Client: Here is the target, PTS sugar transporter subunit IIB from the Terrabacteria group: MIKMTRIDYRLLHGQVAFAWTKNLSANAILIANDNVVNDSFRKQTLNLAKPNDTKLIFKSIDDSIAAIKSGVTDKYNVFIVVENVHDAYRLAKGTPEINKINLGLSAKRDDSKNIAKAVYVTDEEIKELTELENSGIEILVKQAPNDANIEFRSLV

The starting design is a 64-residue minibinder: NNYAGLSKEEKKIYIKWVDFAIETQKQQYDAVMASPSDSLEKREELRQIKISIKELRKLKREVQ

The predicted pose of the binder on its target:
Amino acid sequence: MIKMTRIDYRLLHGQVAFAWTKNLSANAILIANDNVVNDSFRKQTLNLAKPNDTKLIFKSIDDSIAAIKSGVTDKYNVFIVVENVHDAYRLAKGTPEINKINLGLSAKRDDSKNIAKAVYVTDEEIKELTELENSGIEILVKQAPNDANIEFRSLV
Amino acid sequence: NNYAGLSKEEKKIYIKWVDFAIETQKQQYDAVMASPSDSLEKREELRQIKISIKELRKLKREVQ
Repeated sequence: MIKMTRIDYRLLHGQVAFAWTKNLSANAILIANDNVVNDSFRKQTLNLAKPNDTKLIFKSIDDSIAAIKSGVTDKYNVFIVVENVHDAYRLAKGTPEINKINLGLSAKRDDSKNIAKAVYVTDEEIKELTELENSGIEILVKQAPNDANIEFRSLV
Repeated sequence: NNYAGLSKEEKKIYIKWVDFAIETQKQQYDAVMASPSDSLEKREELRQIKISIKELRKLKREVQ
């Protein structure tokens, strides 16, 4: 069961990742990322930073879609983490089971706008997130699970 | 070593990722320590976190 898909450009960092894993009762974390799957150094650092008693899984975006569609993830409480908005968009477009997205941390870039603490989005990312919301996906902008729920649409 | 082909800028990025992971594990260590329990599970978790930090510091040295 997919419990949450979090956008966080640092992937697994700080106590926030542990708080989400506990809050969601997640026993598996899927890092859906096209670059990390081929980066043994980054996989090693993420494995050394994961919450205890969780399974850490690395897949490309396309392989993540295929795995979820096949049902191999159904027996887990899965917390999905993606690096950026576009990867969340790709994943959600291919995966009807994704109905809840947390916009947690997104990096400042030259063409980005600050819409919440530590959350920067471009005009293109706003278009992608708006499309997902219009399709019925809940998008919450917050860093930690106990923070107030702020819907993405209220910030744009 | 495995990282000799990286540019100086790429090495800085790798070091930043390791530093994030070290800080994450330090914060988790403190959270587990603050638990009022003194169970075998708590002690084993603290031990595993220490091992992870040691391995992350080793990775940092290898990149430098």

How does it sit?

Consultant: All structures and binding effects here are computed rather than measured. The binder presents two helices. Its Y3, Y14, W17, V18, L59 and V63 gather around target F41, while its Q25, S52, E55 and L56 meet target L48. Along the first helix, F20, T24, Q27 and Q28 cover target R10, H13, G14, Q15 and F18. Each step changes the parent sequence, meaning the best design so far.

Client: True or false: the L59K variant binds less tightly than the starting design.

Consultant: True, it is predicted to bind far less tightly. Binder L59, in the second helix, rests against target F41 and Q44. With lysine, no reliable pose emerges, perhaps because a charge is costly to bury beside an aromatic ring.

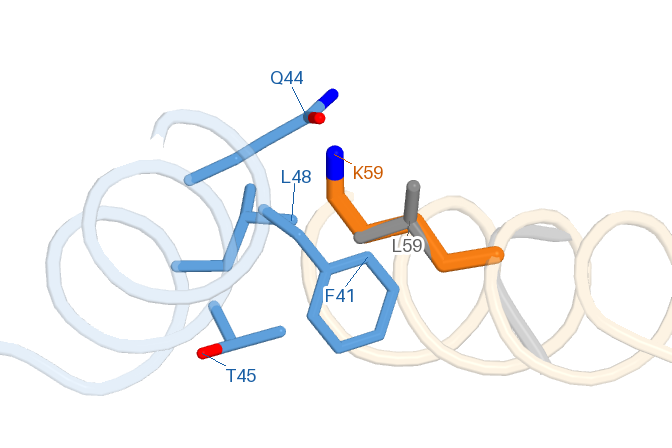
L59K overlaid on the earlier pose near target F41, Q44, T45 and L48, with the old side chain gray, the new orange and target residues blue. The close-ups each come from a single predicted structure, whose polar contacts are dashed; a bond that most other predictions lack is treated as absent in the text.

Client: Does the variant with E10Q and K26Q still hold on as well?

Consultant: Yes, and even better by prediction, so both carry forward. Neither first-helix position steadily touches the target, before or after. Binder F20 trades target R10 for H13, which binder T24 leaves. These contacts don't explain the gain.

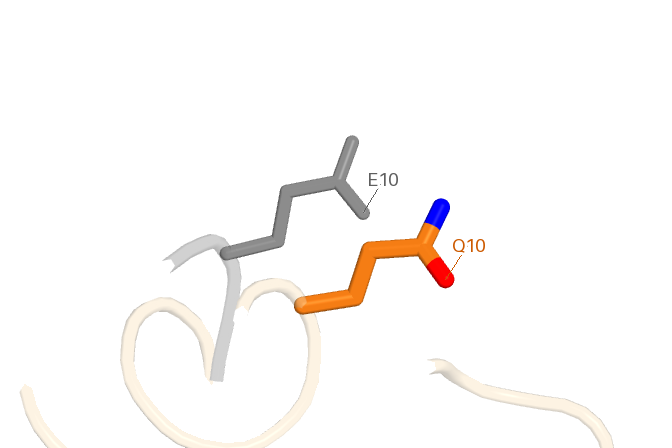
E10Q, with no target residue close enough to draw.

Client: Are V18Y, F20M and Q28G together a gain or a loss?

Consultant: A large predicted loss. These first-helix residues touch target F41, H13 and F18 respectively in the parent sequence, and the variant cannot be placed reliably. Tyrosine may crowd the interface and glycine may loosen the helix, but their effects aren't separated.

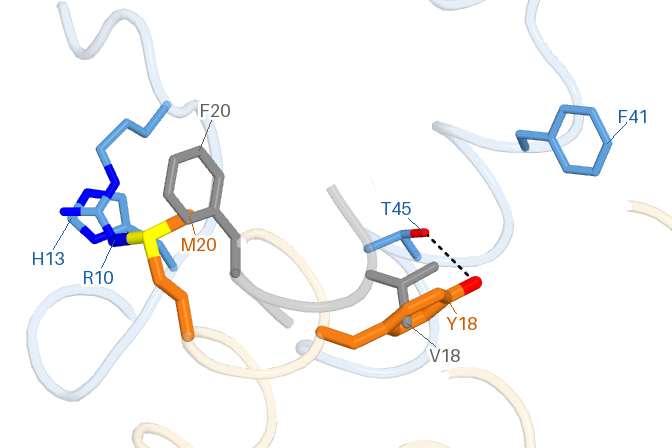
V18Y and F20M near target R10, H13, F41 and T45.

Client: How would Q28L change the interaction?

Consultant: It is expected to weaken it. Glutamine and leucine both lie against target F18, so the contacts offer no clear reason. A greasier side chain beside a ring is not automatically an improvement.

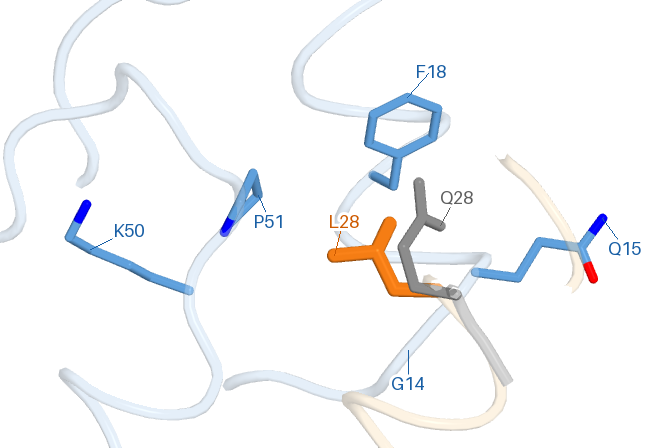
Q28L near target G14, Q15 and F18.

Client: Would Y14F compromise the binder's hold?

Consultant: Yes, severely, in the predictions. Binder Y14 leans on target F41, and removing just its hydroxyl leaves no dependable pose. No hydrogen bond to the target accounts for that sensitivity.

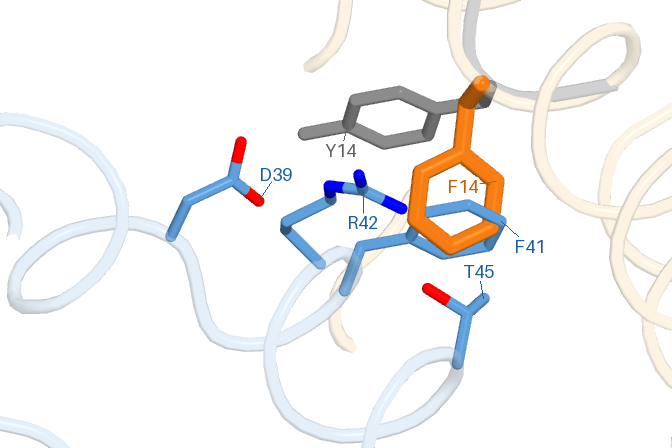
Y14F overlaid on the earlier pose near target D39, F41, R42 and T45.

Client: True or false: the variant with L6F and V18I binds less tightly than the parent sequence.

Consultant: True, predicted binding is weaker. Binder loop position 6 makes no lasting contact either way, and position 18 stays against target F41. The added bulk finds no new partner, though the cause of the loss is unclear.

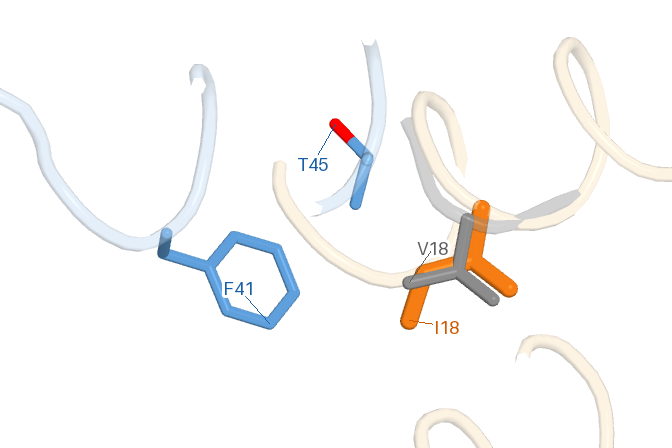
V18I near target F41 and T45.

Client: With F20T, S52I and L59S, does the binder hold on as well as before?

Consultant: No, its modelled hold is much weaker. In the parent sequence, F20 meets target H13, S52 grazes target L48, and L59 meets target F41 and Q44. The variant has no convincing pose. Losing the leucine may contribute, given L59K.

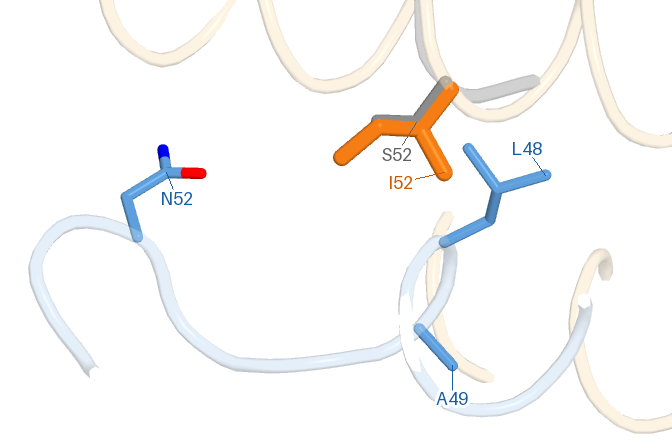
S52I overlaid on the earlier pose near target L48, A49 and N52.

Client: Is L59W a gain or a loss, in your view?

Consultant: Seemingly a large loss, as computed. Leucine's fit against target F41 and Q44 gives way to an uncertain pose. Since lysine also fails, this arrangement may need both leucine's size and its nonpolar character.

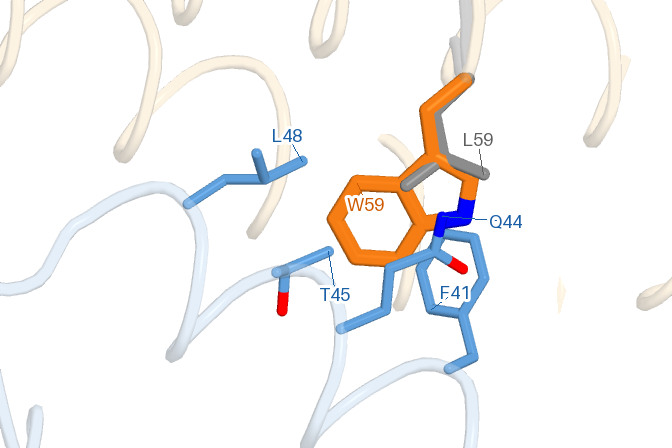
L59W overlaid on the earlier pose near target F41, Q44, T45 and L48.

Client: How would Y3K, Y14W and F20K change the interaction?

Consultant: They are predicted to weaken it greatly. Binder Y3 and Y14 contact target F41, and binder F20 contacts target H13. Swapping two rings for charges and enlarging the third leaves no trustworthy pose, with no single change clearly responsible.

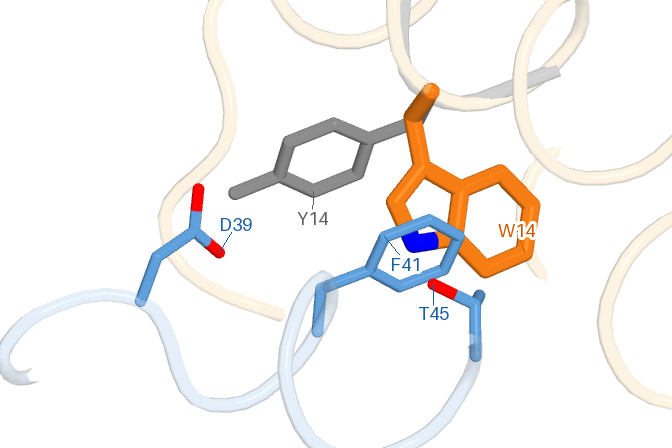
Y14W overlaid on the earlier pose near target D39, F41 and T45.

Client: Would L6F, Y14F and Q25R compromise the hold?

Consultant: Unlikely; the predicted hold tightens, and all three join the parent sequence. The pose shifts. Binder position 6, previously unengaged, now meets target F41 and Q44. Binder F14 keeps target F41 and adds Q44, T45 and L48. Binder R25 retains glutamine's hydrogen bond to the target L48 backbone, adds one to the K50 backbone, and lies against target F18 instead of L48 and A49. Arginine's length and multiple donors plausibly suit those backbone carbonyls.

Meanwhile, binder Q10 and I13 reach target F41 as binder Y3 and V18 leave it, and binder W17 exchanges target R42 for H13. No change earns sole credit, but Y14F, harmful alone, evidently depends on its company.

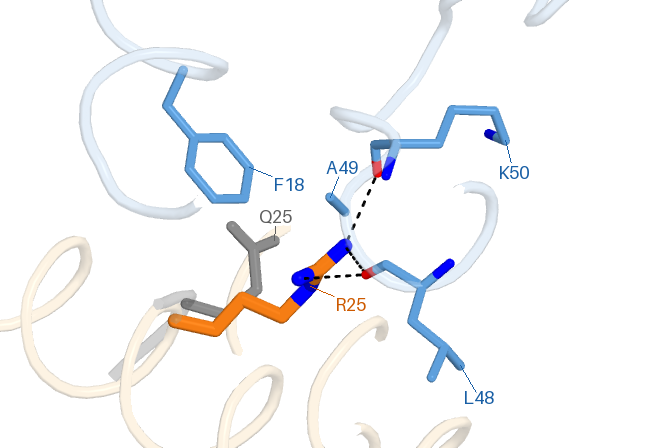
Q25R near target F18, L48, A49 and K50, with the old binder overlaid on the new pose.

Client: True or false: the Q48K variant binds less tightly than the parent sequence.

Consultant: False; it is predicted to bind more tightly, and the change is kept. Binder Q48, in the second helix, only brushes target N52, whereas lysine forms a salt bridge with target D53. That charge pairing probably supplies the gain.

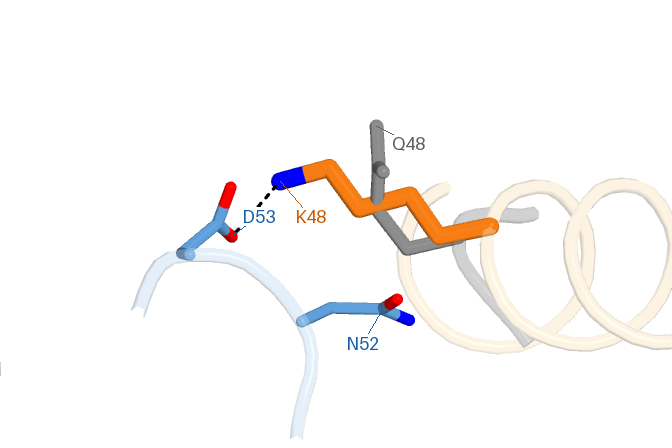
Q48K near target N52 and D53.

Client: Does the F20E variant still hold on as well?

Consultant: No, it is expected to hold on less well. Binder F20 covers target H13 and G14, while glutamate instead forms a salt bridge with target R10. The new pair may not repay the cost of stripping water from the charges.

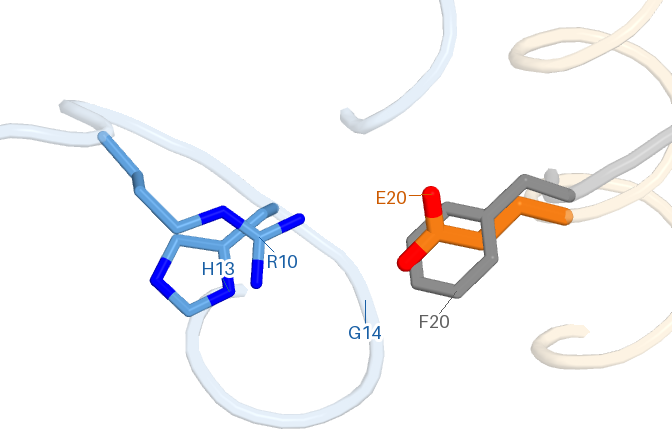
F20E near target R10, H13 and G14.

Client: Are W17A, F20S and Q28L a gain or a loss?

Consultant: Seemingly neither; a predicted wash, so the parent sequence stays. Binder W17 rests on target H13 and T45, whereas alanine merely skims target T45 and L48. Binder S20 loses the ring's contacts with target H13 and G14, and position 28 stays on target F18. Either the two rings are dispensable here or leucine offsets their loss.

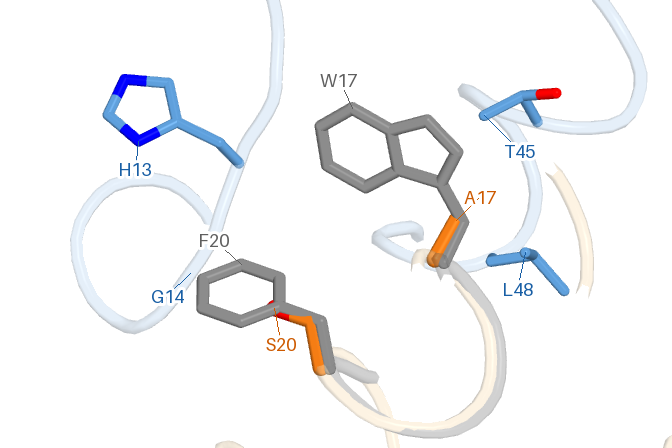
W17A and F20S near target H13, G14, T45 and L48.

Client: How would F6N and S52Q change the interaction?

Consultant: They would weaken it sharply, by prediction. Binder F6 sits against target F41 and Q44, and binder S52 hydrogen-bonds to target N52. The variant has no reliable placement. Asparagine may cover the target's ring poorly, or glutamine may be too long for its space.

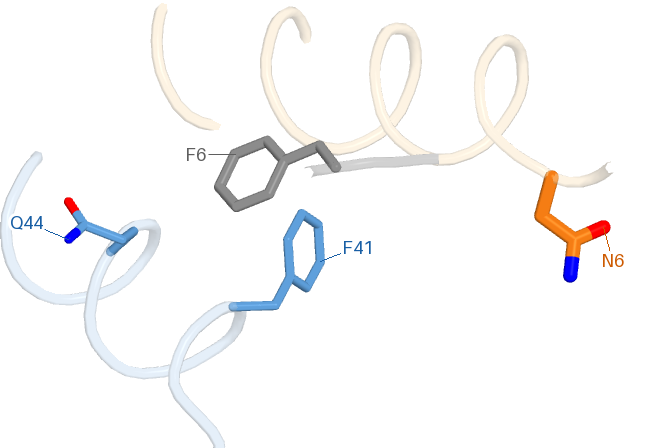
F6N overlaid on the earlier pose near target F41 and Q44.

Client: Would Q28L with S52A compromise the hold?

Consultant: Unlikely; the modelled hold tightens, and both carry forward. Binder position 28 remains against target F18. Alanine gives up serine's hydrogen bond and scarcely reaches target N52, and binder T24 loses a backbone hydrogen bond to target Q15, so the contacts don't explain the gain. Leucine alone hurts in the earlier pose; perhaps it suits this one, or alanine steadies the second helix.

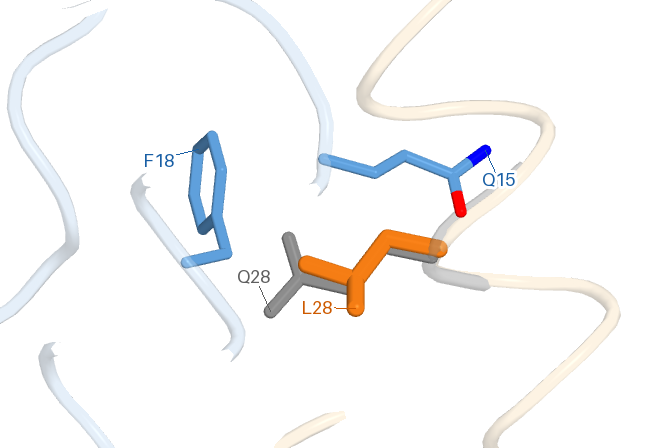
Q28L near target Q15 and F18.

Client: True or false: the variant with N2K and F20H binds less tightly.

Consultant: True, computed binding is weaker. Binder loop position 2 loses its faint touch on target Q44. Histidine at binder position 20 keeps target H13 but loses G14. Reduced coverage of that loop may matter, though neither change is isolated.

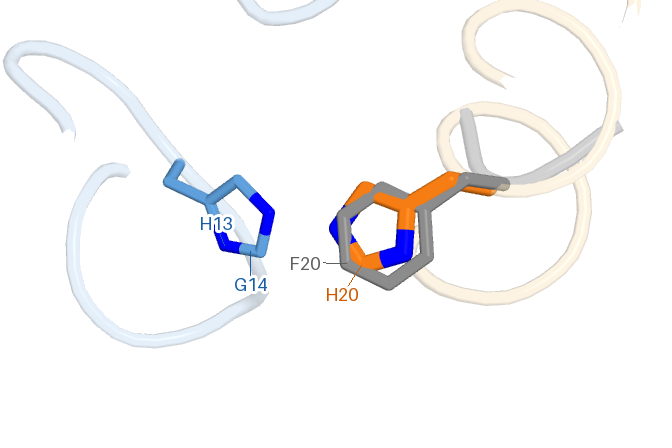
F20H near target H13 and G14.

Client: Does the V18Y variant hold on as well as before?

Consultant: No, far less well in the predictions. Binder V18 now nestles against target L48, and tyrosine leaves the pose unresolved. The space probably suits a small side chain, consistent with the losses in both earlier combinations that enlarge it.

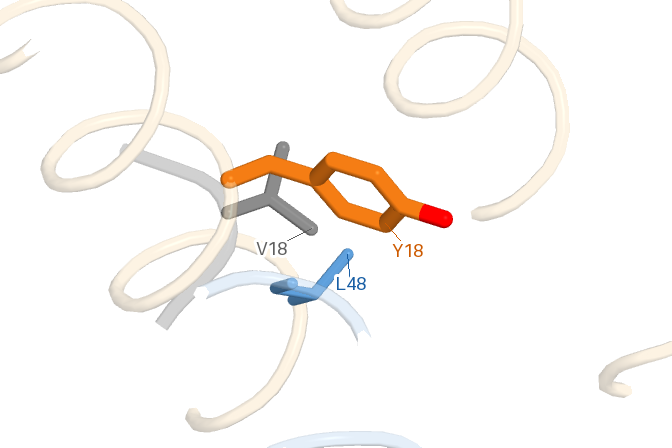
V18Y near target L48.

Client: Are F6I and Q27S a gain or a loss?

Consultant: Seemingly a loss, as modelled. Binder I6 fails to maintain the ring's contacts with target F41 and Q44. Binder Q27 hydrogen-bonds to target Q15, which the shorter serine hardly reaches. Either loss of reach could be responsible.

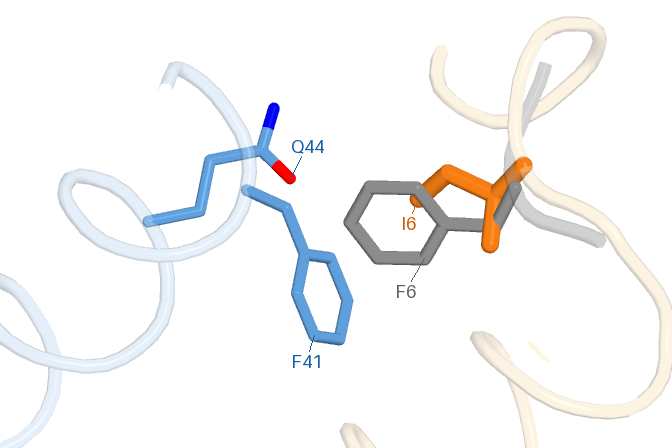
F6I near target F41 and Q44.

Client: How would N2T and Q10L change the interaction?

Consultant: They are expected to weaken it greatly. Binder N2 brushes target Q44 and binder Q10 lies against target F41, but the variant has no credible pose. The contacts don't say why, since leucine would ordinarily suit an aromatic neighbor.

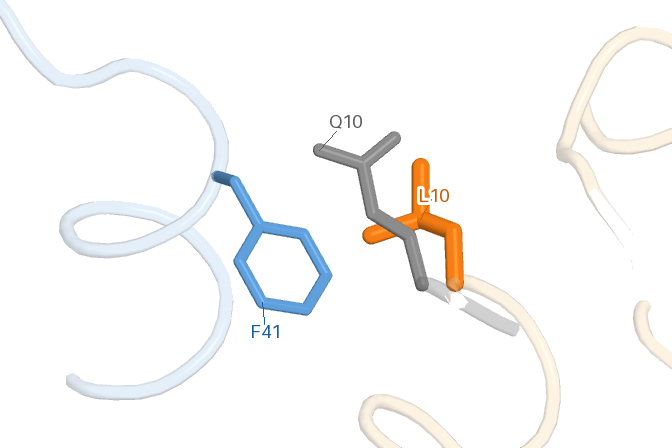
Q10L overlaid on the earlier pose near target F41.

Client: Which design is best overall?

Consultant: The one carrying L6F, E10Q, Y14F, Q25R, K26Q, Q28L, Q48K and S52A: NNYAGFSKEQKKIFIKWVDFAIETRQQLYDAVMASPSDSLEKREELRKIKIAIKELRKLKREVQ

It is predicted to bind far better than the start, and its interface is modelled with confidence.

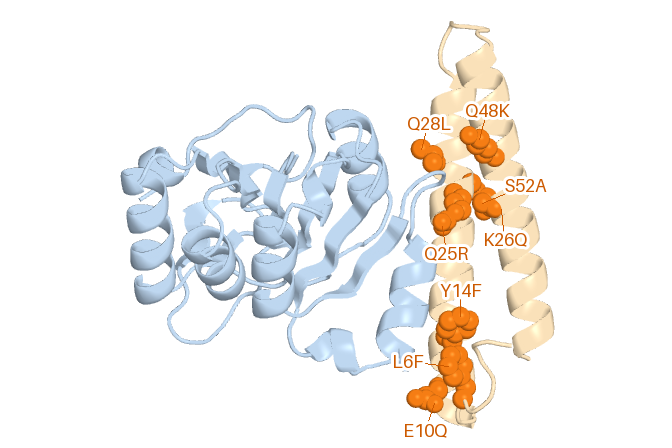
The final complex, with the target pale blue, the binder pale orange and side chains that differ from the start as orange spheres.

Client: What does this target want from a binder?

Consultant: The predictions favor largely nonpolar cover for the target helix bearing F41 and L48. That means phenylalanines at binder positions 6 and 14, with binder Q10 and I13 beside target F41, and the compact binder V18 and A21 against target L48. Binder F20 and T24 cover the target's H13 to Q15 stretch, and binder L28 meets target F18, though leucine appears in a gain only alongside S52A.

Around that packing, they favor polar side chains with reach: binder R25 to the target backbone at L48 and K50, binder Q27 to target Q15, and salt bridges from binder E45 and K48 to target K22 and D53 respectively. Of the retained changes, only Q48K shows a predicted gain on its own.

In the binder, they disfavor bulk at position 18, glutamate at 20 and, at least in the starting pose, replacing L59. Combinations that remove F6 or put leucine at 10 also fare poorly. These preferences can depend on the pose and neighboring changes, so a substitution that fails alone may still belong in a better design.